Mutational analysis of an antibody Fv designed against the FRMPD3 PDZ domain

The starting design is an antibody Fv modeled on the PDZ domain of human FERM and PDZ domain-containing protein 3 (FRMPD3), with both chains touching the target. Every structure and binding outcome here is a computed prediction, not a measurement.

Starting design: VH: QVQLVQSGAEVKKPGASVKVSCKAFGYTFTLYVMHWVRQAPGQGLEWVGWIVADNGETNYAQKFQGRVTMTRDTSISTAYMELSRLRSDDTAVYYCARVEHDVMENQIWGQGTMVTVSS VL: DIQMTQSPSSVSASVGDRVTIACRASESIEWPGNWYQQRPGKAPQLLIYAKSMLNSGVPSRFSGSGSGTDFTLTINSLQPEDFATYYCQQEDDETLTFGGGTKLEIK

Target: QVTVHRDPIYGFGFVAGSERPVVVRSVRPGGPSENKLLAGDQIVAINEEDVSEAPRERLIELIRSAKEFIVLTVLHTH

Computed backbone of the complex, before any changes:
């Protein structure tokens, strides 16, 4: 479980993929997710809501409604 | 509804200054940076700089260093861009934009402000 | 700072055609860039972010790809509404750098 704070310049600093299950596709170097998330991490919960089988649009809605930070539960699968 | 509303068109003479405003609606202004981008008639997009709404930190394109000043007033959620010592080649539409990269596209552009510099 | 070289500067095409627009960065880019569509008199609209992710509401006939310094936007089966100017854009090092634009005109 990781907490990522919004950076004014970089946002949360990662991109989620378009497939199911949704994984972290890329992490912005120098951004707030650097050293917290890795490409390939599966996102299983956002702010305590289980999203492991949710469509990408639901993850986007949850992240869009956050203001200063999000709490992510991820699986490191490498 | 999230939007950015800019001040109206300006006509200026060479050597003058112009100050364009950009008022934010529908989001927490201080959580984001505000970018300014201009476009001369028939030309491409050119980044001018950004300002961090919360603390006022700025970053300007080298071309504009020394001529541009970006400020904001957080009490009215408004960003400003002032360009001094205007030249005819500063004639352009000036846009403010909230541009960031994360899980989703998160971009809001103002409607643009035409600044015309002519003798 | 990164320079973006976009080609071609203009292209004439017919409805139904496939068009590819190229963008080259002067240095390798760690954070993938964006593609915008702009119609006359309007602000740019984001089409593609993070190299290949479609913005909400963008038809699947648009696609982006690339690696290293070379990035492309492809439009399959052009529609009348696709005739506009397209820009690539990178934001490495906290700045925004735009390509010079590609005007897509009806043949």
């Amino acid at each position: 479980q990781v907490t990522v704070h919004r950076d004014p310049i970089y946002g949360f600093g990662f991109v989620a993929g378009s497939e199911r299950p949704v994984v972290v596709r890329s992490v912005r170097p120098g951004g707030p997710s650097e050293n917290k998330l890795l490409a390939g991490d599966q996102i299983v919960a956002i702010n305590e809501e289980d999203v492991s089988e949710a469509p990408r649009e639901r993850l986007i809605e949850l992240i869009r409604s956050a203001k200063e930070f999000i709490v992510l539960t991820v699986l490191h699968t490498h | 509804q999230v939007q950015l509303v800019q001040s109206g068109a300006e006509v200026k003479k060479p050597g003058a200054s112009v100050k364009v405003s950009c008022k934010a609606f529908g989001y927490t202004f201080t959580l984001y940076v505000m970018h300014w981008v201009r476009q001369a008639p028939g030309q491409g997009l050119e980044w001018v700089g950004w300002i961090v709404a919360d603390n006022g930190e700025t970053n300007y394109a080298q071309k504009f260093q020394g001529r541009v000043t970006m400020t904001r007033d957080t009490s009215i959620s408004t960003a400003y861009m002032e360009l001094s010592r205007l030249r005819s080649d500063d004639t352009a539409v000036y846009y403010c934009a909230r541009v960031e990269h994360d899980v989703m596209e998160n971009q809001i552009w103002g409607q643009g402000t035409m600044v015309t510099v002519s003798s | 700072d990164i320079q973006m070289t976009q080609s071609p500067s203009s292209v004439s095409a017919s409805v139904g055609d496939r068009v590819t627009i190229a963008c080259r960065a002067s240095e390798s880019i760690e954070w993938p860039g964006n593609w915008y569509q702009q119609r006359p008199g309007k602000a740019p609209q984001l089409l593609i972010y993070a190299k290949s992710m479609l913005n909400s509401g963008v038809p699947s006939r648009f696609s982006g790809s690339g690696s290293g310094t070379d990035f492309t936007l492809t439009i399959n089966s052009l529609q009348p509404e696709d005739f506009a100017t397209y820009y690539c854009q990178q934001e490495d090092d906290e700045t925004l750098t735009f390509g010079g634009g590609t005007k897509l005109e009806i043949k």

Numbering is sequential along each chain. Binder residues are marked heavy or light, and unmarked residues belong to the target.

In CDR-H3, heavy V103 forms a backbone hydrogen bond with strand residue F14, heavy M104 rests on helix residues I60 and R64, and heavy E100 makes a salt bridge with R6. Heavy V33, heavy W50, heavy V52 and light E94 surround the P8–Y10 loop. Light W31 lies across the strands at F14, V15 and S26–R28. Each variant is built from and compared with the parent sequence, the best design at that point.

(1) The modeled interface for heavy T28N, heavy E100D and light E94D is about as good as that of the parent sequence, which is retained. The shorter acids lose reach: heavy D100 gives up the R6 salt bridge, and light D94 touches Y10 without the former hydrogen bond or I9 contact. Heavy N28 loses a marginal contact with K67. These interactions appear dispensable in this setting.

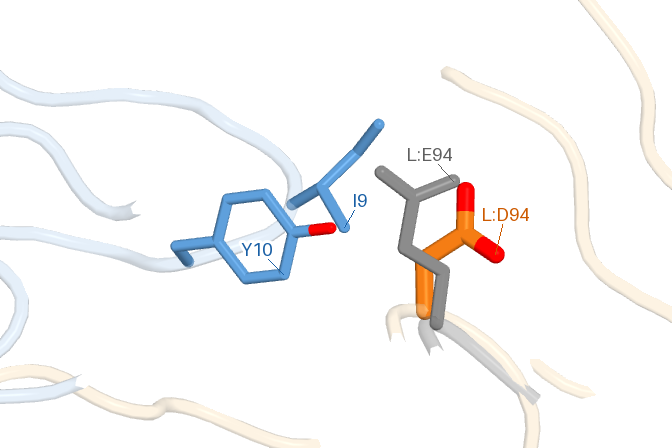
Light E94D beside target I9 and Y10, with the old side chain gray, the new one orange and target residues blue. Only one of the repeated predictions is pictured each time, with dashes for its possible hydrogen bonds; the description keeps to bonds found in a majority of the models.

(2) If heavy V103E and light W31E are introduced, binding is predicted to weaken greatly. The valine packed against F14 and I63, and the tryptophan covered the strand surface. The variant cannot be placed reliably, so its contacts are unknown, but burying charges at these largely nonpolar sites is a plausible cost.

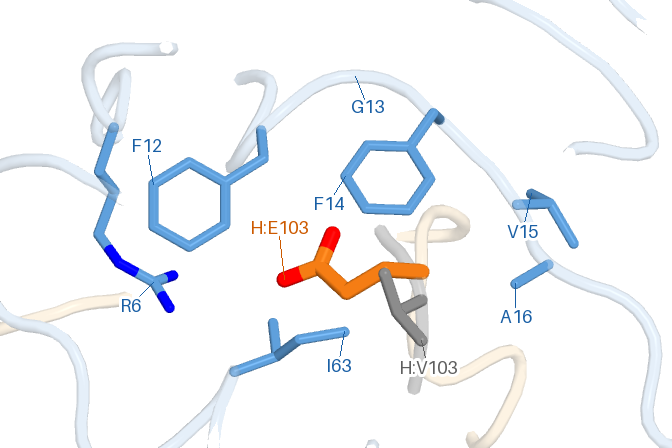
Heavy V103E with target F14, V15, A16 and I63.

(3) Heavy L31H and light E94A leave predicted binding flat. In CDR-H1, the histidine trades packing on K67 for a backbone hydrogen bond to R6. In CDR-L3, the alanine still touches Y10 but loses that hydrogen bond and the I9 contact. Heavy V33 and heavy V52 now meet I9, which may compensate.

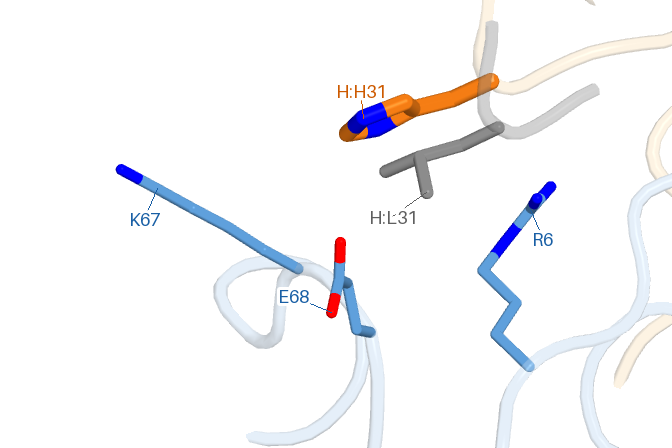
Heavy L31H with target R6, K67 and E68.

(4) Swapping in heavy Y32S, heavy M104E and light E91Q is expected to give an equally good binder. Heavy E104 keeps the methionine's contact with I60 and adds salt bridges to R56 and R64, suiting this basic helix. Heavy S32 loses the ring that lay against R6, while light Q91 preserves a backbone hydrogen bond to R28. The gain and loss may cancel.

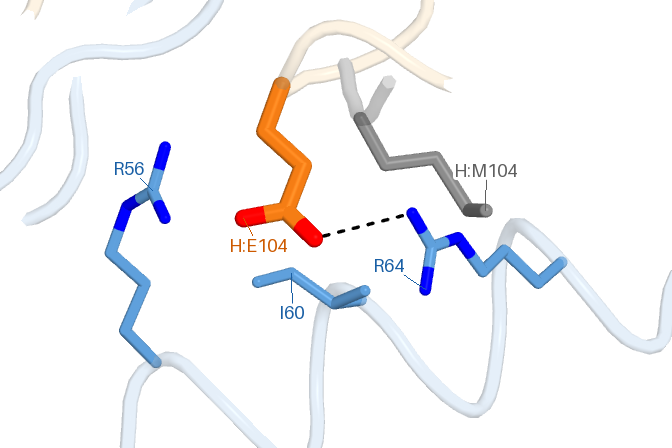
Heavy M104E with target R56, I60 and R64.

(5) The modeled interface for heavy V99D, heavy H101F and heavy D102I is far worse than that of the parent sequence. Heavy D102 had packed against F12, heavy H101 grazed Y10, and heavy V99 made no stable contact. No dependable pose emerges, so contacts cannot explain the result; an altered CDR-H3 shape is one possibility.

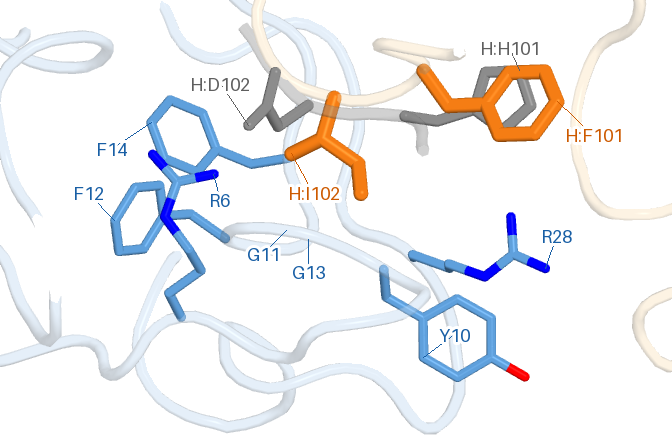
Heavy D102I and heavy H101F with target Y10 through F14.

(6) If heavy V33A and heavy D102T are introduced, binding is predicted to improve greatly. The threonine leaves F12, packs against G13 and hydrogen bonds to the Y10 backbone, while neighboring heavy H101 gains a backbone bond with I9. The alanine loses packing on P8 but keeps its backbone bond there. A small, neutral polar residue may fit this loop better than aspartate, although neither mutation is tested alone. Both enter the parent sequence.

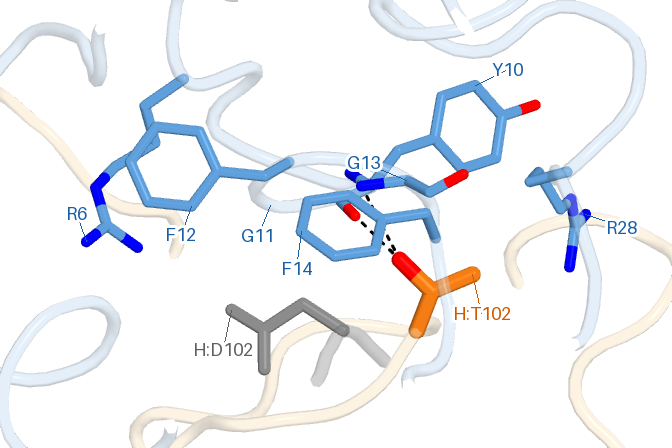
Heavy D102T with target Y10, F12 and G13.

(7) Heavy V52Y, light M53W and light N55Q send predicted binding sharply down. In CDR-L2, the tryptophan keeps G17 and S18 but loses the methionine's contact with R25. Heavy Y52 still meets P8, and light Q55 only brushes R64. The backbone bond from heavy H101 to I9 also disappears, suggesting that the added bulk disturbs the fit.

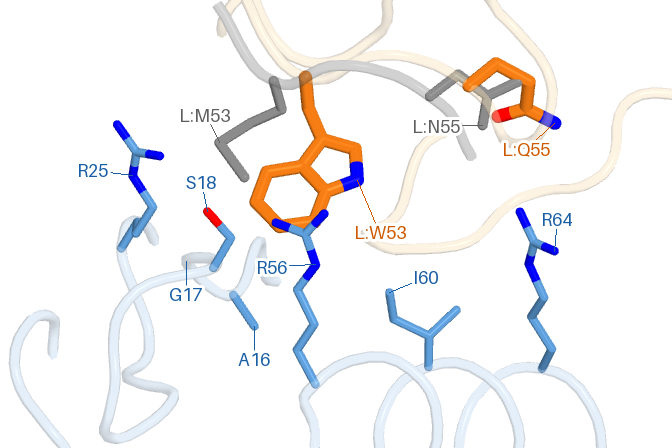
Light M53W and light N55Q with target G17, S18, R25 and R64.

(8) Swapping in heavy V52I and light E94S leaves predicted binding about equal, and the parent sequence stands. The isoleucine adds I9 to the existing P8 contact, while the serine loses I9 and the hydrogen bond to Y10. As in variants 1 and 3, light E94 appears replaceable.

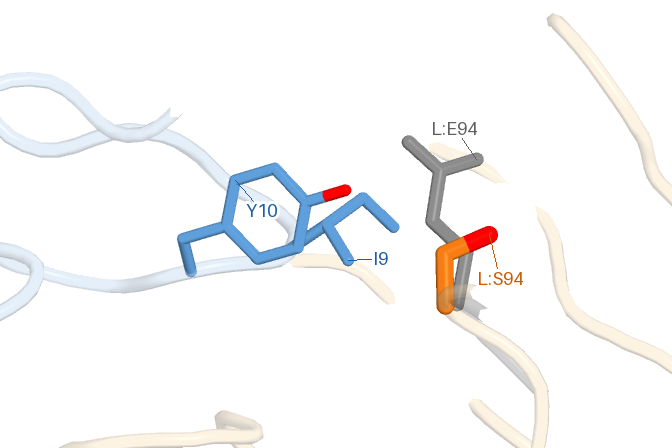
Light E94S with target I9 and Y10.

(9) The modeled interface for heavy H101D, heavy M104P and heavy Q107E is better than that of the parent sequence. Heavy D101 gives up the histidine's hold on I9 and Y10, heavy P104 loses packing on I60 and I63, and heavy position 107 still has no stable contact. However, the pose shifts, with heavy T102 now hydrogen bonding to the F14 backbone and heavy T28 to K67. The benefit is probably indirect, through a reseated CDR-H3. All three mutations are carried forward.

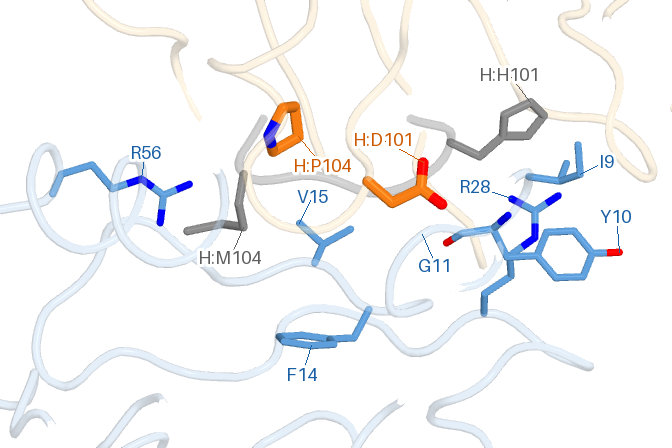
Heavy H101D and heavy M104P with target Y10, F14, V15 and R56, the old binder overlaid on the new pose.

(10) If heavy Y32F and light E91G are introduced, binding is expected to weaken. Phenylalanine still lies against R6 but lacks the hydroxyl and loses the hydrogen bond. Glycine replaces packing and a salt bridge at R28 with only a backbone hydrogen bond. Heavy T102 also loses its bonds to F14 and A16, so the cost may extend beyond the arginines.

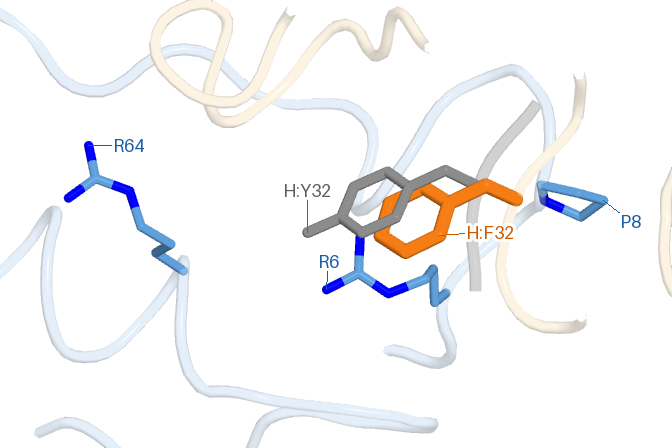
Heavy Y32F with target R6, P8 and R64.

(11) Heavy L31F, light D93T and light E94S bring predicted binding down. The phenylalanine keeps K67 and E68 and adds R6, but heavy T28 loses its bond to K67. Light S94 now only skims I9 and Y10, and light T93 gains merely glancing contacts. Since light E94S is tolerated in variant 8, the other mutations or the shifted pose may be responsible.

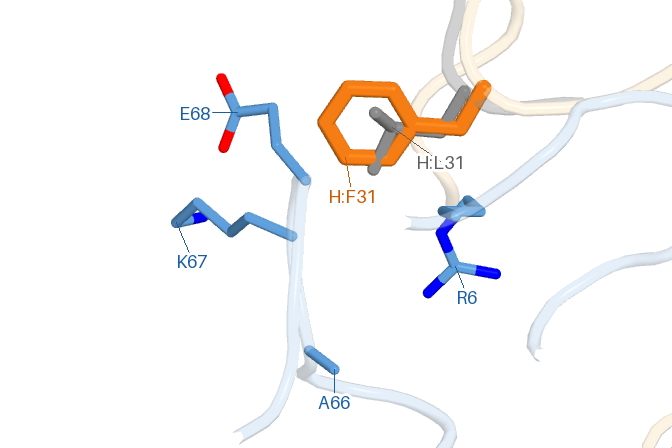
Heavy L31F with target R6, K67 and E68.

(12) Swapping in heavy T28Q, light W31Q and light A50W gives a much weaker predicted binder. Light Q31 abandons the broad surface at G13–V15 and S26–R28, merely grazing R28, and heavy Q28 loses the K67 hydrogen bond. Light W50 gains packing on V15 and S26, apparently too little to replace the lost aromatic cover.

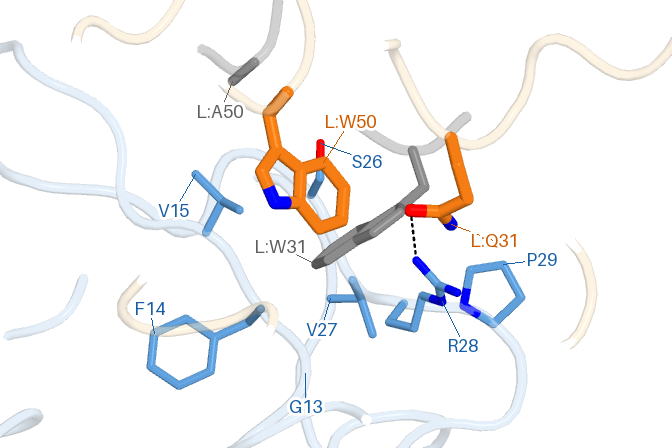
Light W31Q and light A50W with target G13–V15 and S26–P29.

(13) The modeled interface for heavy L31I, heavy W50Q and heavy E100D is far worse than that of the parent sequence. Heavy D100 loses both the R6 salt bridge and I63, heavy Q50 scarcely reaches I9 where tryptophan packed, and heavy I31 trades E68 for R6. Heavy E100D is tolerated in variant 1, so glutamate's length may matter more in this pose, or the accompanying mutations may carry the cost.

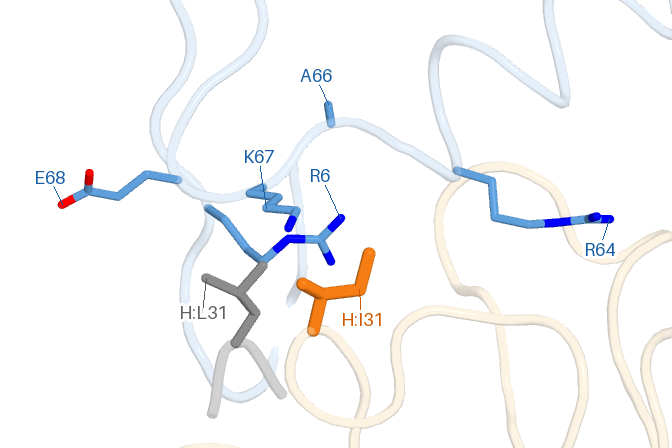
Heavy L31I with target R6, K67 and E68.

(14) If heavy V103L, heavy N106Q and light D93Q are introduced, predicted binding weakens greatly. The leucine keeps I60 and I63 but exchanges L59 for R64. Heavy Q106 retains a hydrogen bond to R64 and loses the one to the I60 backbone. Light position 93 makes no stable contact either way. The longer side chains seem to fit the helix less closely.

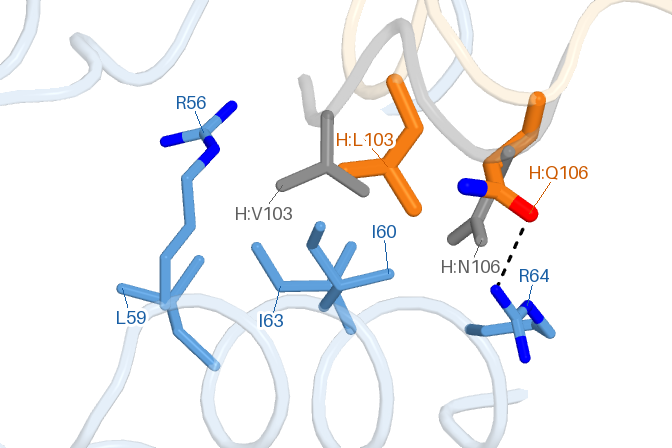
Heavy V103L and heavy N106Q with target L59, I60, I63 and R64.

(15) Heavy L31G, light M53I and light D93Y put predicted binding far below that of the parent sequence. Glycine removes the packing on K67 and E68, and the branched isoleucine keeps R25 but misses G17 and S18. Light Y93 adds no stable contact. Thinner packing at both sites may loosen the complex, as heavy T102 also loses its backbone pairing with F14.

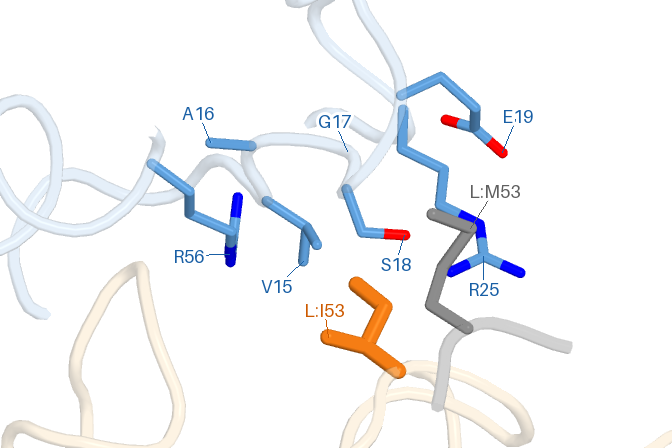
Light M53I with target G17, S18 and R25.

(16) Swapping in heavy L31E, heavy V103Y and heavy N106W is expected to leave a much weaker binder. The tyrosine holds I60 but loses L59 and I63, and the tryptophan rests on R64 without the asparagine's hydrogen bonds. Heavy E31 exchanges K67 and E68 for a backbone bond to R6. Together with variant 14, this suggests limited room along the helix.

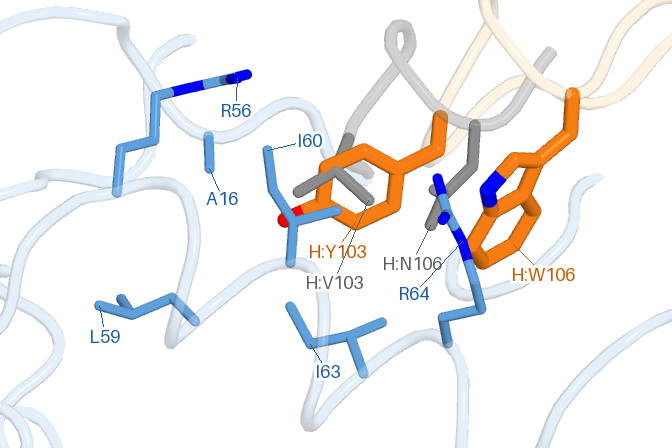
Heavy V103Y and heavy N106W with target L59, I60, I63 and R64.

(17) The modeled interface for heavy T102D, heavy N106L and light M53L is far worse than that of the parent sequence. The pose shifts, and heavy D102 leaves F14 and A16 for packing on I60 and a salt bridge with R64. Heavy L106 loses its hold on the helix, light L53 keeps only R25, and heavy E100 switches from R6 to R64. The new salt bridges apparently cannot offset the lost strand pairing and packing.

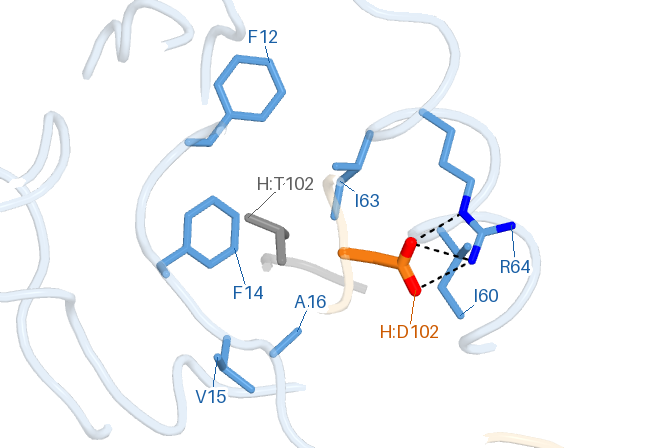
Heavy T102D with target F14, A16, I60 and R64.

The best design overall is variant 9, which carries heavy V33A, heavy H101D, heavy D102T, heavy M104P and heavy Q107E. It is predicted to bind far better than the starting design, with moderate confidence in the modeled interface.

Final design: VH: QVQLVQSGAEVKKPGASVKVSCKAFGYTFTLYAMHWVRQAPGQGLEWVGWIVADNGETNYAQKFQGRVTMTRDTSISTAYMELSRLRSDDTAVYYCARVEDTVPENEIWGQGTMVTVSS VL: DIQMTQSPSSVSASVGDRVTIACRASESIEWPGNWYQQRPGKAPQLLIYAKSMLNSGVPSRFSGSGSGTDFTLTINSLQPEDFATYYCQQEDDETLTFGGGTKLEIK

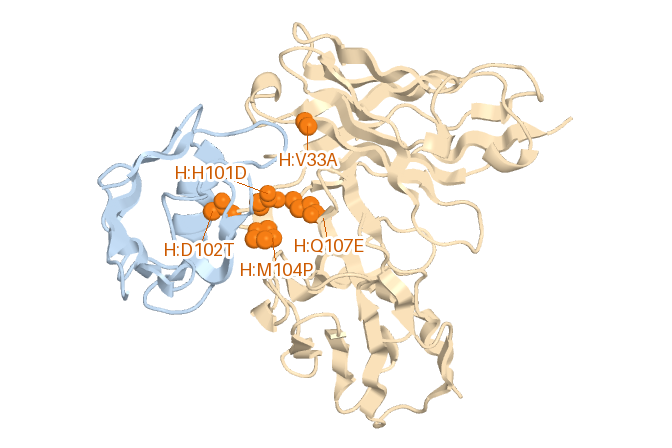
The final complex, with the target pale blue, the binder pale orange and side chains that differ from the start as orange spheres.

The predictions favor compact CDR-H3 side chains between the target's strand and helix: threonine at heavy 102 pairing with the F14 and A16 backbone, valine at heavy 103 against L59, I60 and I63, and asparagine at heavy 106 bonding to I60 and R64. Around this core, they favor a broad aromatic at light 31 over the strands, a flexible methionine at light 53 spanning G17, S18 and R25, and leucine at heavy 31 on K67 and E68. In the final pose, the target's arginines take polar partners: heavy Y32 and heavy E100 for R6, light E91 for R28, and heavy E105 for R56.

Because mutations always come in groups, each positional preference is an inference. The predictions argue against aspartate at heavy 102, charge or extra bulk at heavy 103, larger residues at heavy 106, and replacement of light W31 or light M53. They also disfavor gaining peripheral contacts at the expense of the backbone pairing with F14.